# Side-chain substitutions in a minibinder against Imm3

Target, the immunity protein Imm3 from Bacillota: MDLRYDEIKEAVIDTYDSLHIGTKYEIRDTFYALLHDHESSDEYTETEECCIYVNFALLLIEKNTNIDFIKTRLNELLDNKNMEIYRTELKDEINEFTNDVDKLKQHL

Starting minibinder, 70 residues: PPRFARVIVAGLAAEPPEVDNRKARGLARRLLRILERADERGDQALVDLIESQIIEKGLAYYVVEIRAEQ

Folding the sequences together gives this model.
């Protein structure tokens, strides 16, 4: 997947909406599929992972769903000293990403 | 019967889309992964749901392509 932040947001929403989310297994399977949605997945960047985690967490919070199962890794990605890497890779989408991260941190 | 026969039959019968739709292909790949995991653990209700979603959303053509690449 190219680093298109808006496409990642849409992918999270579309995948979630395709399931009638009712059990933790279905939610975790959706999350797994989002993380491994790379056609020949020899490479999986922390920036892509972070974008998926942020948007999935925001969606779960909006749906009043517990995020404990991803919280440890989410905090690692957000407390990581990778922000310069994220800024470089997200380019003109960095402001939208930063706003989403700020919104998410209000609920952590 | 072969795995996911409903989806495979629908996908083989479908006309190829004129335009490559990266978003539809991505959704198909994600739903296929969820479908495979559900099948592995014997969750037939979820298997049936996801198969129906793939067909209803017109994604079966992409699922056939993705499985052929594996």
């Amino acid at each position: 997947m190219d680093l298109r932040y808006d496409e990642i947001k849409e992918a999270v929403i579309d995948t979630y909406d395709s399931l009638h989310i009712g059990t933790k297994y279905e939610i975790r399977d959706t999350f797994y599929a989002l993380l491994h949605d790379h056609e020949s997945s020899d490479e999986y960047t922390e920036t892509e992972e972070c974008c998926i985690y942020v948007n999935f967490a925001l969606l779960l919070i909006e749906k009043n769903t517990n995020i404990d199962f991803i919280k440890t890794r989410l905090n690692e990605l957000l407390d990581n000293k990778n922000m310069e890497i994220y800024r470089t890779e997200l380019k003109d989408e960095i402001n939208e990403f930063t706003n989403d991260v700020d919104k998410l941190k209000q609920h952590l | 019967p072969p795995r996911f026969a409903r989806v495979i039959v629908a996908g083989l019968a479908a006309e190829p889309p004129e335009v490559d739709n990266r978003k539809a292909r991505g959704l198909a790949r994600r739903l296929l992964r969820i479908l495979e995991r559900a099948d592995e653990r014997g969750d037939q209700a979820l298997v049936d749901l996801i198969e129906s979603q793939i067909i209803e959303k017109g994604l079966a053509y992409y699922v056939v392509e993705i499985r052929a690449e594996q």

The site on Imm3 is largely helical. Its acidic residues include Glu7, Glu10, Asp14, Glu26, Asp29 and Asp37, while Ala11, Thr15, Leu19, Tyr32, Ala33 and Leu34 offer uncharged surface. The binder faces this site with helices 2 and 3.

All structures and binding outcomes here are computed, not measured. Each mutant is built on and compared with the reference, the best design up to that point, which is initially the starting sequence.

## The first half of helix 2

The Gly26Arg mutant shows poorer predicted binding. Binder Gly26 only grazes target Asp37, and with arginine there the model cannot place the binder reliably. Although the neighbourhood is acidic, there may be too little room for a long side chain.

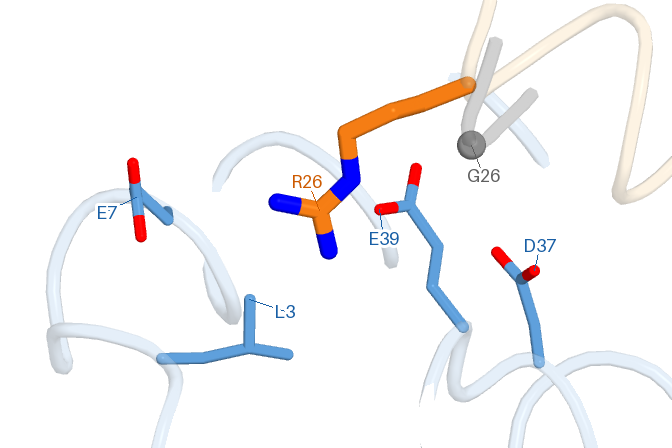
Gly26Arg near target Leu3, Glu7, Asp37 and Glu39, with the old side chain in gray, the new one in orange and target residues in blue. Dashes in these pictures mark polar contacts in a single prediction; the description keeps to bonds found in a majority of the models.

Per the model, Arg30Leu probably lowers affinity for the target. Binder Arg30 lies against target Ala11, Ala33 and Leu34, hydrogen-bonds to Thr15 and forms a salt bridge with Asp37. The mutant has no well-defined binding mode, plausibly because leucine is shorter and can make neither polar interaction.

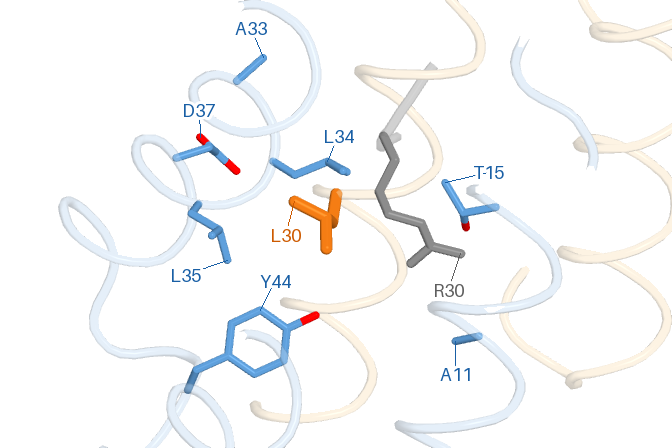
Arg30Leu among target Ala11, Thr15, Ala33, Leu34 and Asp37.

Arg22Leu/Leu27Glu, when compared with the reference, produces looser modelled binding. Binder Arg22 pairs with target Glu7, and binder Leu27 rests on target Asp14 and Thr15. The mutant's placement is uncertain. Either the missing charge pair or a new carboxylate beside Asp14 could be responsible, and the starting design remains the reference.

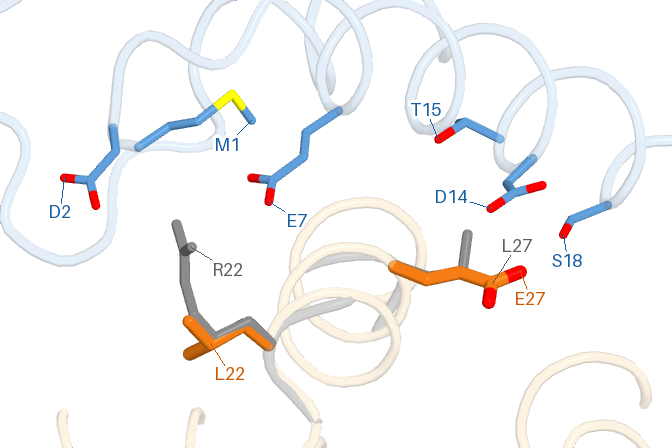
Arg22Leu/Leu27Glu, superimposed on the reference pose, near target Glu7, Asp14, Thr15 and Ser18.

## Along the contact face of helix 2

The binder is altered by Arg33Tyr/Ile34Val. Its predicted grip on the target is thereby greatly tightened, and this mutant becomes the reference. Binder Arg33 touched target Ala33 and His36 and hydrogen-bonded to the His36 backbone. Tyrosine gives up that bond but keeps both neighbours and adds target Tyr32. The smaller binder Val34 retains target Leu19 and Asp29 while losing Thr30 and Ala33. Aromatic packing may explain the gain, but this mutant alone cannot separate the two substitutions.

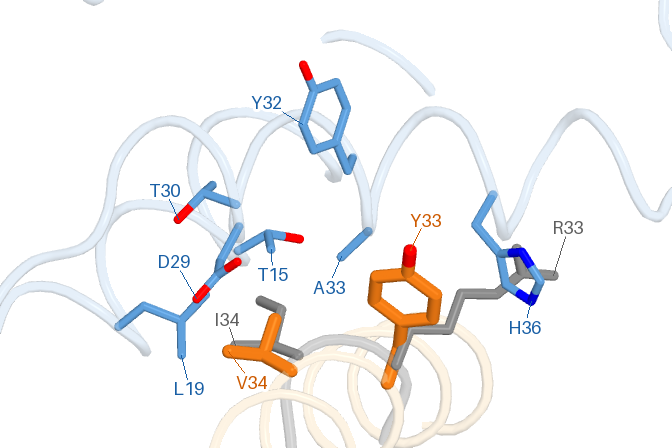
Arg33Tyr/Ile34Val with target Leu19, Asp29, Thr30, Tyr32, Ala33 and His36.

Arg22Leu, now on its own, seems to diminish predicted affinity sharply. Leucine cannot keep the salt bridge to target Glu7, and no dependable complex emerges. This charge pair may help hold helix 2 in position.

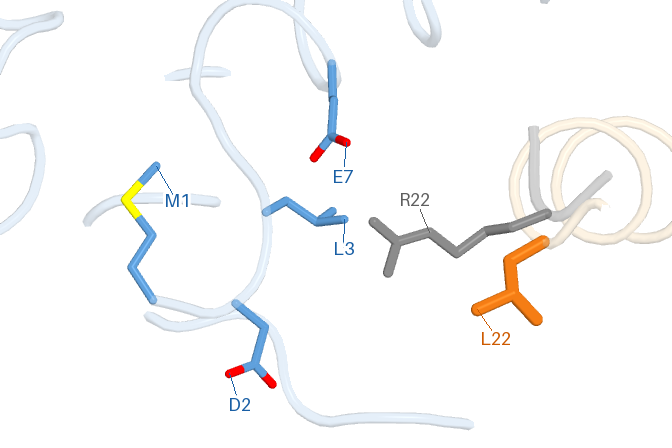
Arg22Leu beside target Met1, Asp2, Leu3 and Glu7.

The Leu31Trp mutant shows much poorer computed binding. Binder Leu31 sits against target Ser18 and Leu19 in the reference, whereas the mutant is not docked with any confidence. The indole ring is probably too bulky for that space.

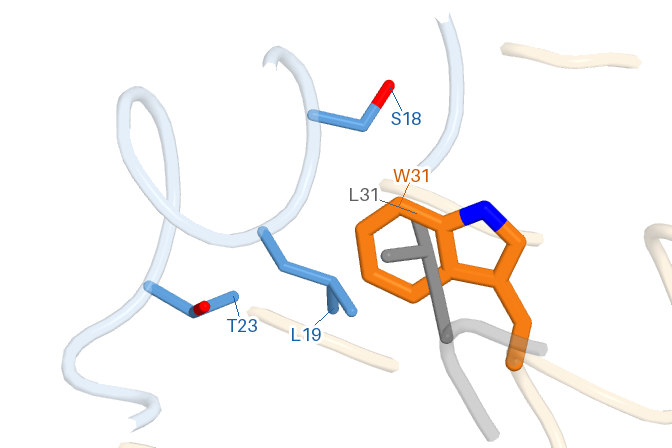
Leu31Trp beside target Ser18, Leu19 and Thr23.

Per the model, Arg30Gly probably lowers affinity by a wide margin. Glycine removes the side chain's packing along with its bonds to target Thr15 and Asp37, leaving the binding mode unresolved. It may also destabilize the helix.

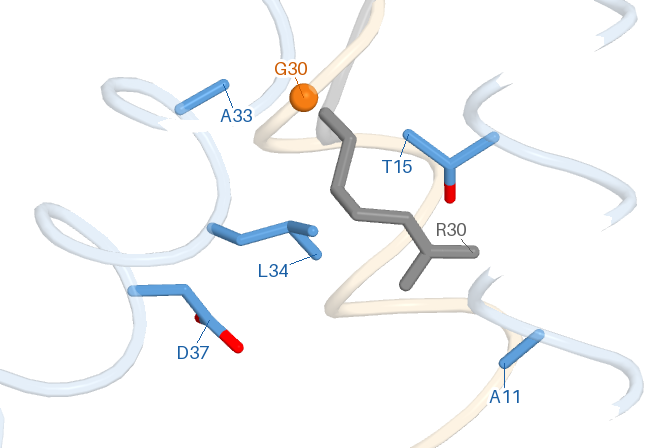
Arg30Gly with target Ala11, Thr15, Ala33, Leu34 and Asp37.

Compared with the reference, Val34Met produces far looser predicted binding. Methionine keeps the contact with target Leu19 but exchanges Asp29 for Thr30 and Ala33. The contacts alone do not explain so large a loss, though a compact, branched side chain may fit better than a long, flexible one.

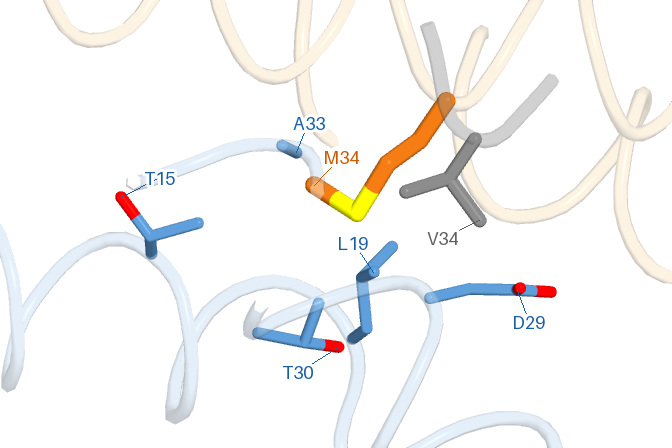
Val34Met among target Thr15, Leu19, Asp29, Thr30 and Ala33.

The binder is altered by Tyr33Arg, and its modelled grip is thereby greatly loosened. Arginine regains the hydrogen bond to the backbone of target His36 but lacks the ring's contacts with Tyr32 and Ala33. Because binder Val34 stays in place, this reversal isolates the value of tyrosine in that background. Broad ring packing appears to outweigh the backbone bond.

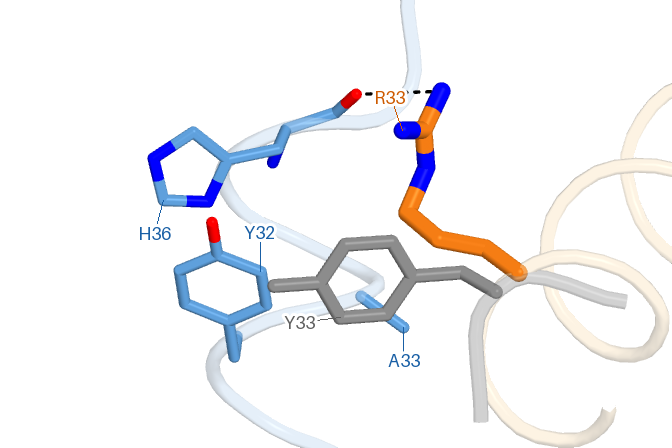
Tyr33Arg against target Tyr32, Ala33 and His36.

## Around the junction of helices 2 and 3

Leu46Arg seems to enhance predicted affinity and is carried into the reference. Binder Leu46, on helix 3, touched target Glu26 in the starting design but has no persistent partner by this stage. Arginine forms a salt bridge with Glu26 and a hydrogen bond to the backbone of target Leu19. Its reach and positive charge probably suit this acidic patch.

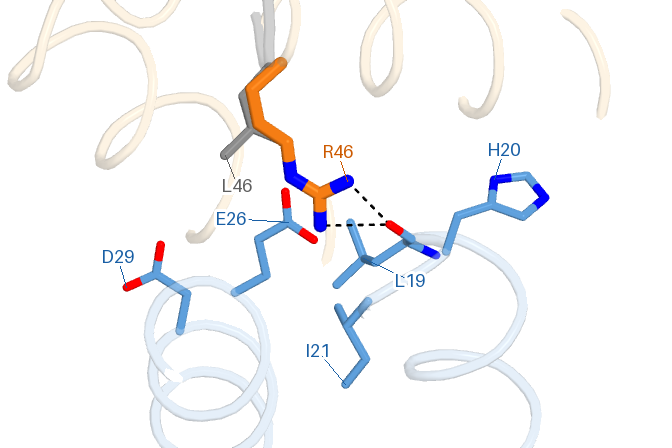
Leu46Arg near target Leu19, His20, Glu26 and Asp29.

The Arg37Leu mutant shows better computed binding and becomes the reference in turn. Binder Arg37, which bonded to target Tyr32 at the start, now only brushes target Asp29. Leucine settles against Asp29. A nearby acid thus need not call for a positive partner, and the gain may reflect closer packing by a less flexible side chain.

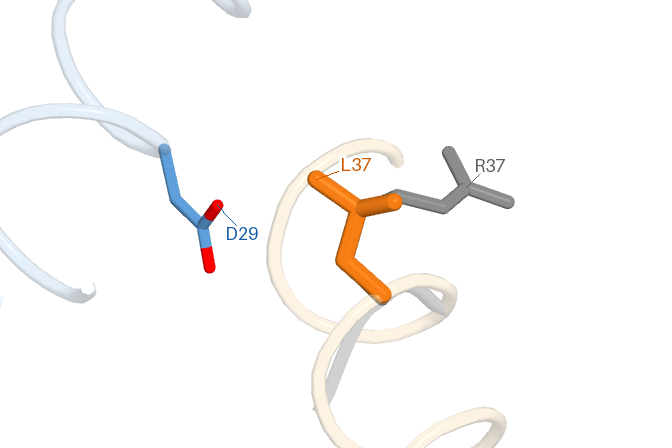
Arg37Leu beside target Asp29.

Per the model, Arg41Leu probably lowers affinity for the target. The salt bridge from binder Arg41 to target Asp29 disappears, and leucine finds no lasting contact. Elsewhere, binder Arg22 gains a salt bridge to target Asp2, and binder Arg46 meets target Tyr25 but loses its bond to the Leu19 backbone. Binder Arg30 and Leu37 also part from target Ala11 and Asp29, respectively. Unlike the arginine at position 37, this one had a firm charge partner, which may explain why the same substitution fares differently.

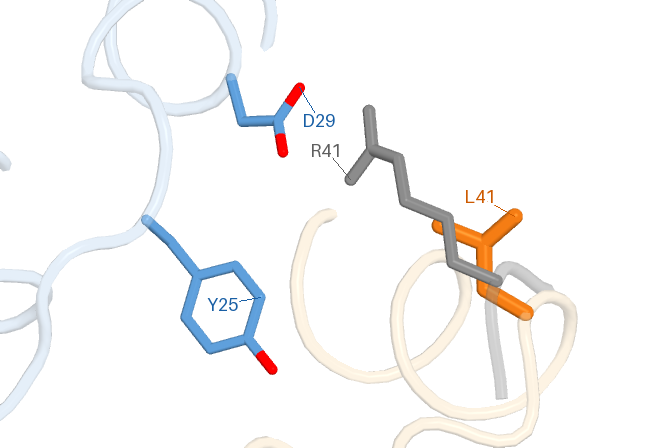
Arg41Leu near target Tyr25 and Asp29.

## Across both contact helices

Arg30Pro/Arg46Met, when compared with the reference, produces far looser modelled binding. The substitutions remove the arginines that pair with target Asp37 and Glu26, and the model finds no reliable arrangement of the two chains. Proline may also distort helix 2, but the loss cannot be assigned to either change alone.

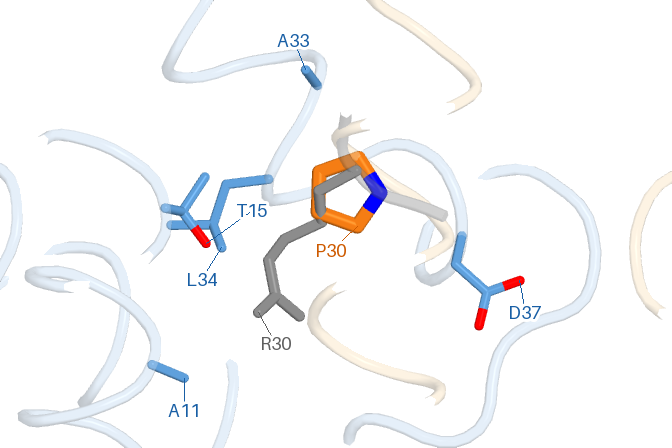
Arg30Pro with target Ala11, Thr15, Ala33, Leu34 and Asp37.

The binder is altered by Arg29Ser/Ile50Glu, which greatly loosens its predicted grip. In the reference, binder Arg29 forms a salt bridge with target Asp37, and binder Ile50 lies on target Leu19. The mutant's orientation is uncertain. Losing the bridge, setting a charge against leucine, or both could account for the result.

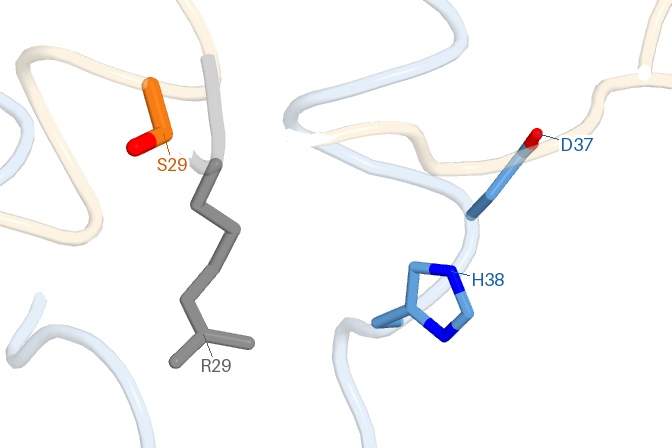
Arg29Ser beside target Asp37 and His38.

Leu27Ser/Gln53Leu seems to diminish computed affinity severely. Binder Leu27 covers target Asp14 and Thr15, and binder Gln53 meets target Ser18. Serine may be too small and leucine too nonpolar for these respective roles, but the mutant gives no trustworthy structure and the two effects are not separated.

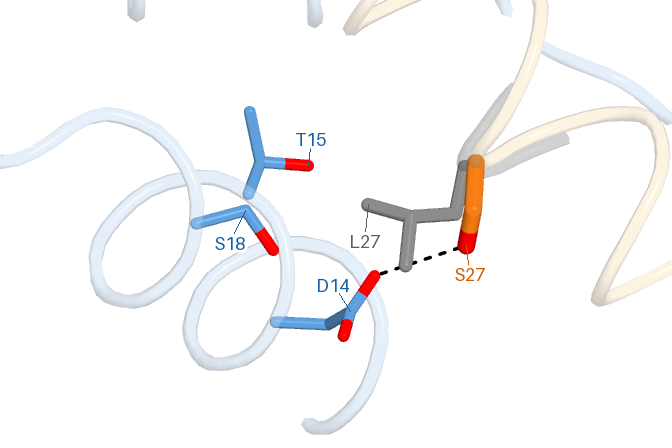
Leu27Ser near target Asp14, Thr15 and Ser18.

The Arg30Lys mutant shows much poorer predicted binding. Lysine still touches target Thr15, Ala33 and Leu34, but loses the Ala11 contact, the hydrogen bond to Thr15 and the salt bridge to Asp37. Positive charge alone appears insufficient, and arginine's longer reach and forked guanidinium group probably let it engage both polar partners.

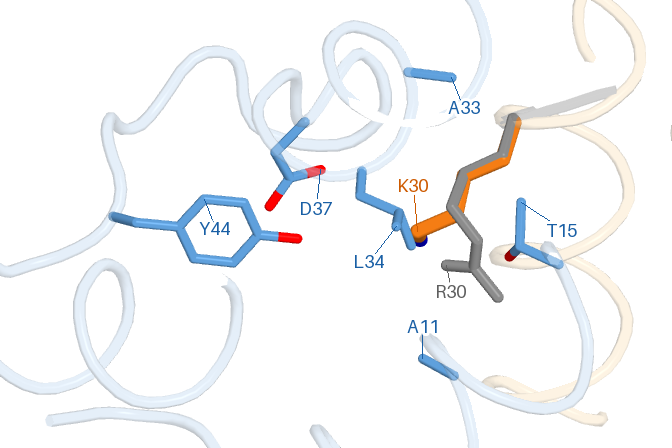
Arg30Lys among target Ala11, Thr15, Ala33, Leu34 and Asp37.

Per the model, Tyr33Phe probably does not alter affinity appreciably, so the reference keeps tyrosine. Phenylalanine contacts the same target residues, Tyr32, Ala33 and His36. This suggests that the ring matters and the hydroxyl adds little.

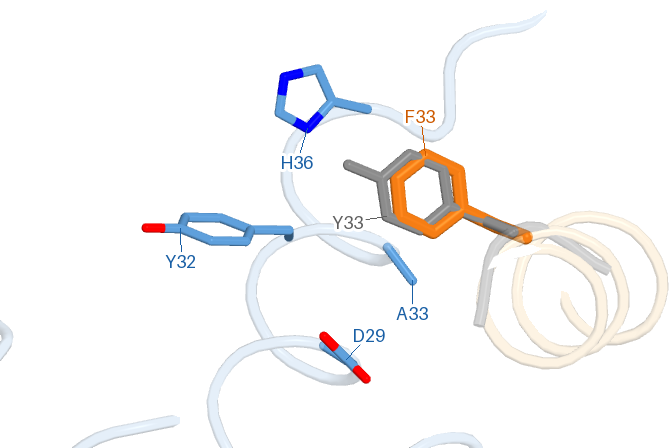
Tyr33Phe with target Asp29, Tyr32, Ala33 and His36.

## The whole interface

The best design carries Arg33Tyr/Ile34Val/Arg37Leu/Leu46Arg. Its interface is modelled with confidence, and it is predicted to bind far better than the starting design.

Final sequence: PPRFARVIVAGLAAEPPEVDNRKARGLARRLLYVLELADERGDQARVDLIESQIIEKGLAYYVVEIRAEQ

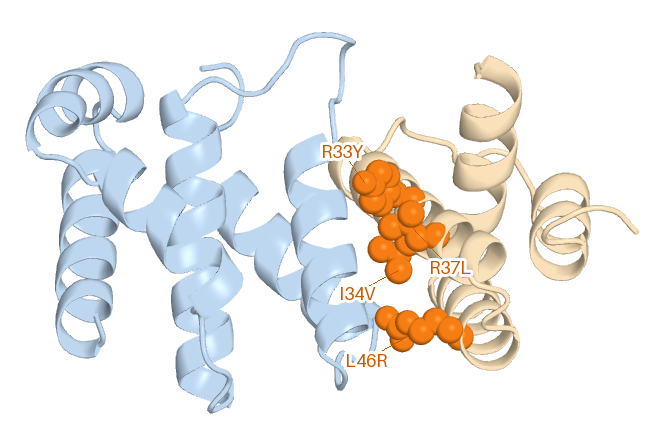
The final complex, with Imm3 in pale blue, the binder in pale orange and the side chains that differ from the start as orange spheres.

The predictions favor a binder whose arginines each reach a specific acid on Imm3. Binder Arg30 is the best-supported case, linking target Thr15 and Asp37 in a way that even lysine does not reproduce. Arginine is also preferred over leucine at binder positions 22, 41 and 46, opposite target Glu7, Asp29 and Glu26, respectively.

Between these charges, the predictions favor packing side chains of suitable size: an aromatic ring at binder position 33, leucine over tryptophan at 31, valine over methionine at 34, and leucine over a weakly engaged arginine at 37. Binder Leu27, Arg29, Ile50 and Gln53 are reasonable to keep, although the evidence comes only from double mutants. The changes to avoid, by these predictions, are added bulk at binder positions 26, 31 and 34, loss of the ring at 33, and removal of a salt-bridged arginine.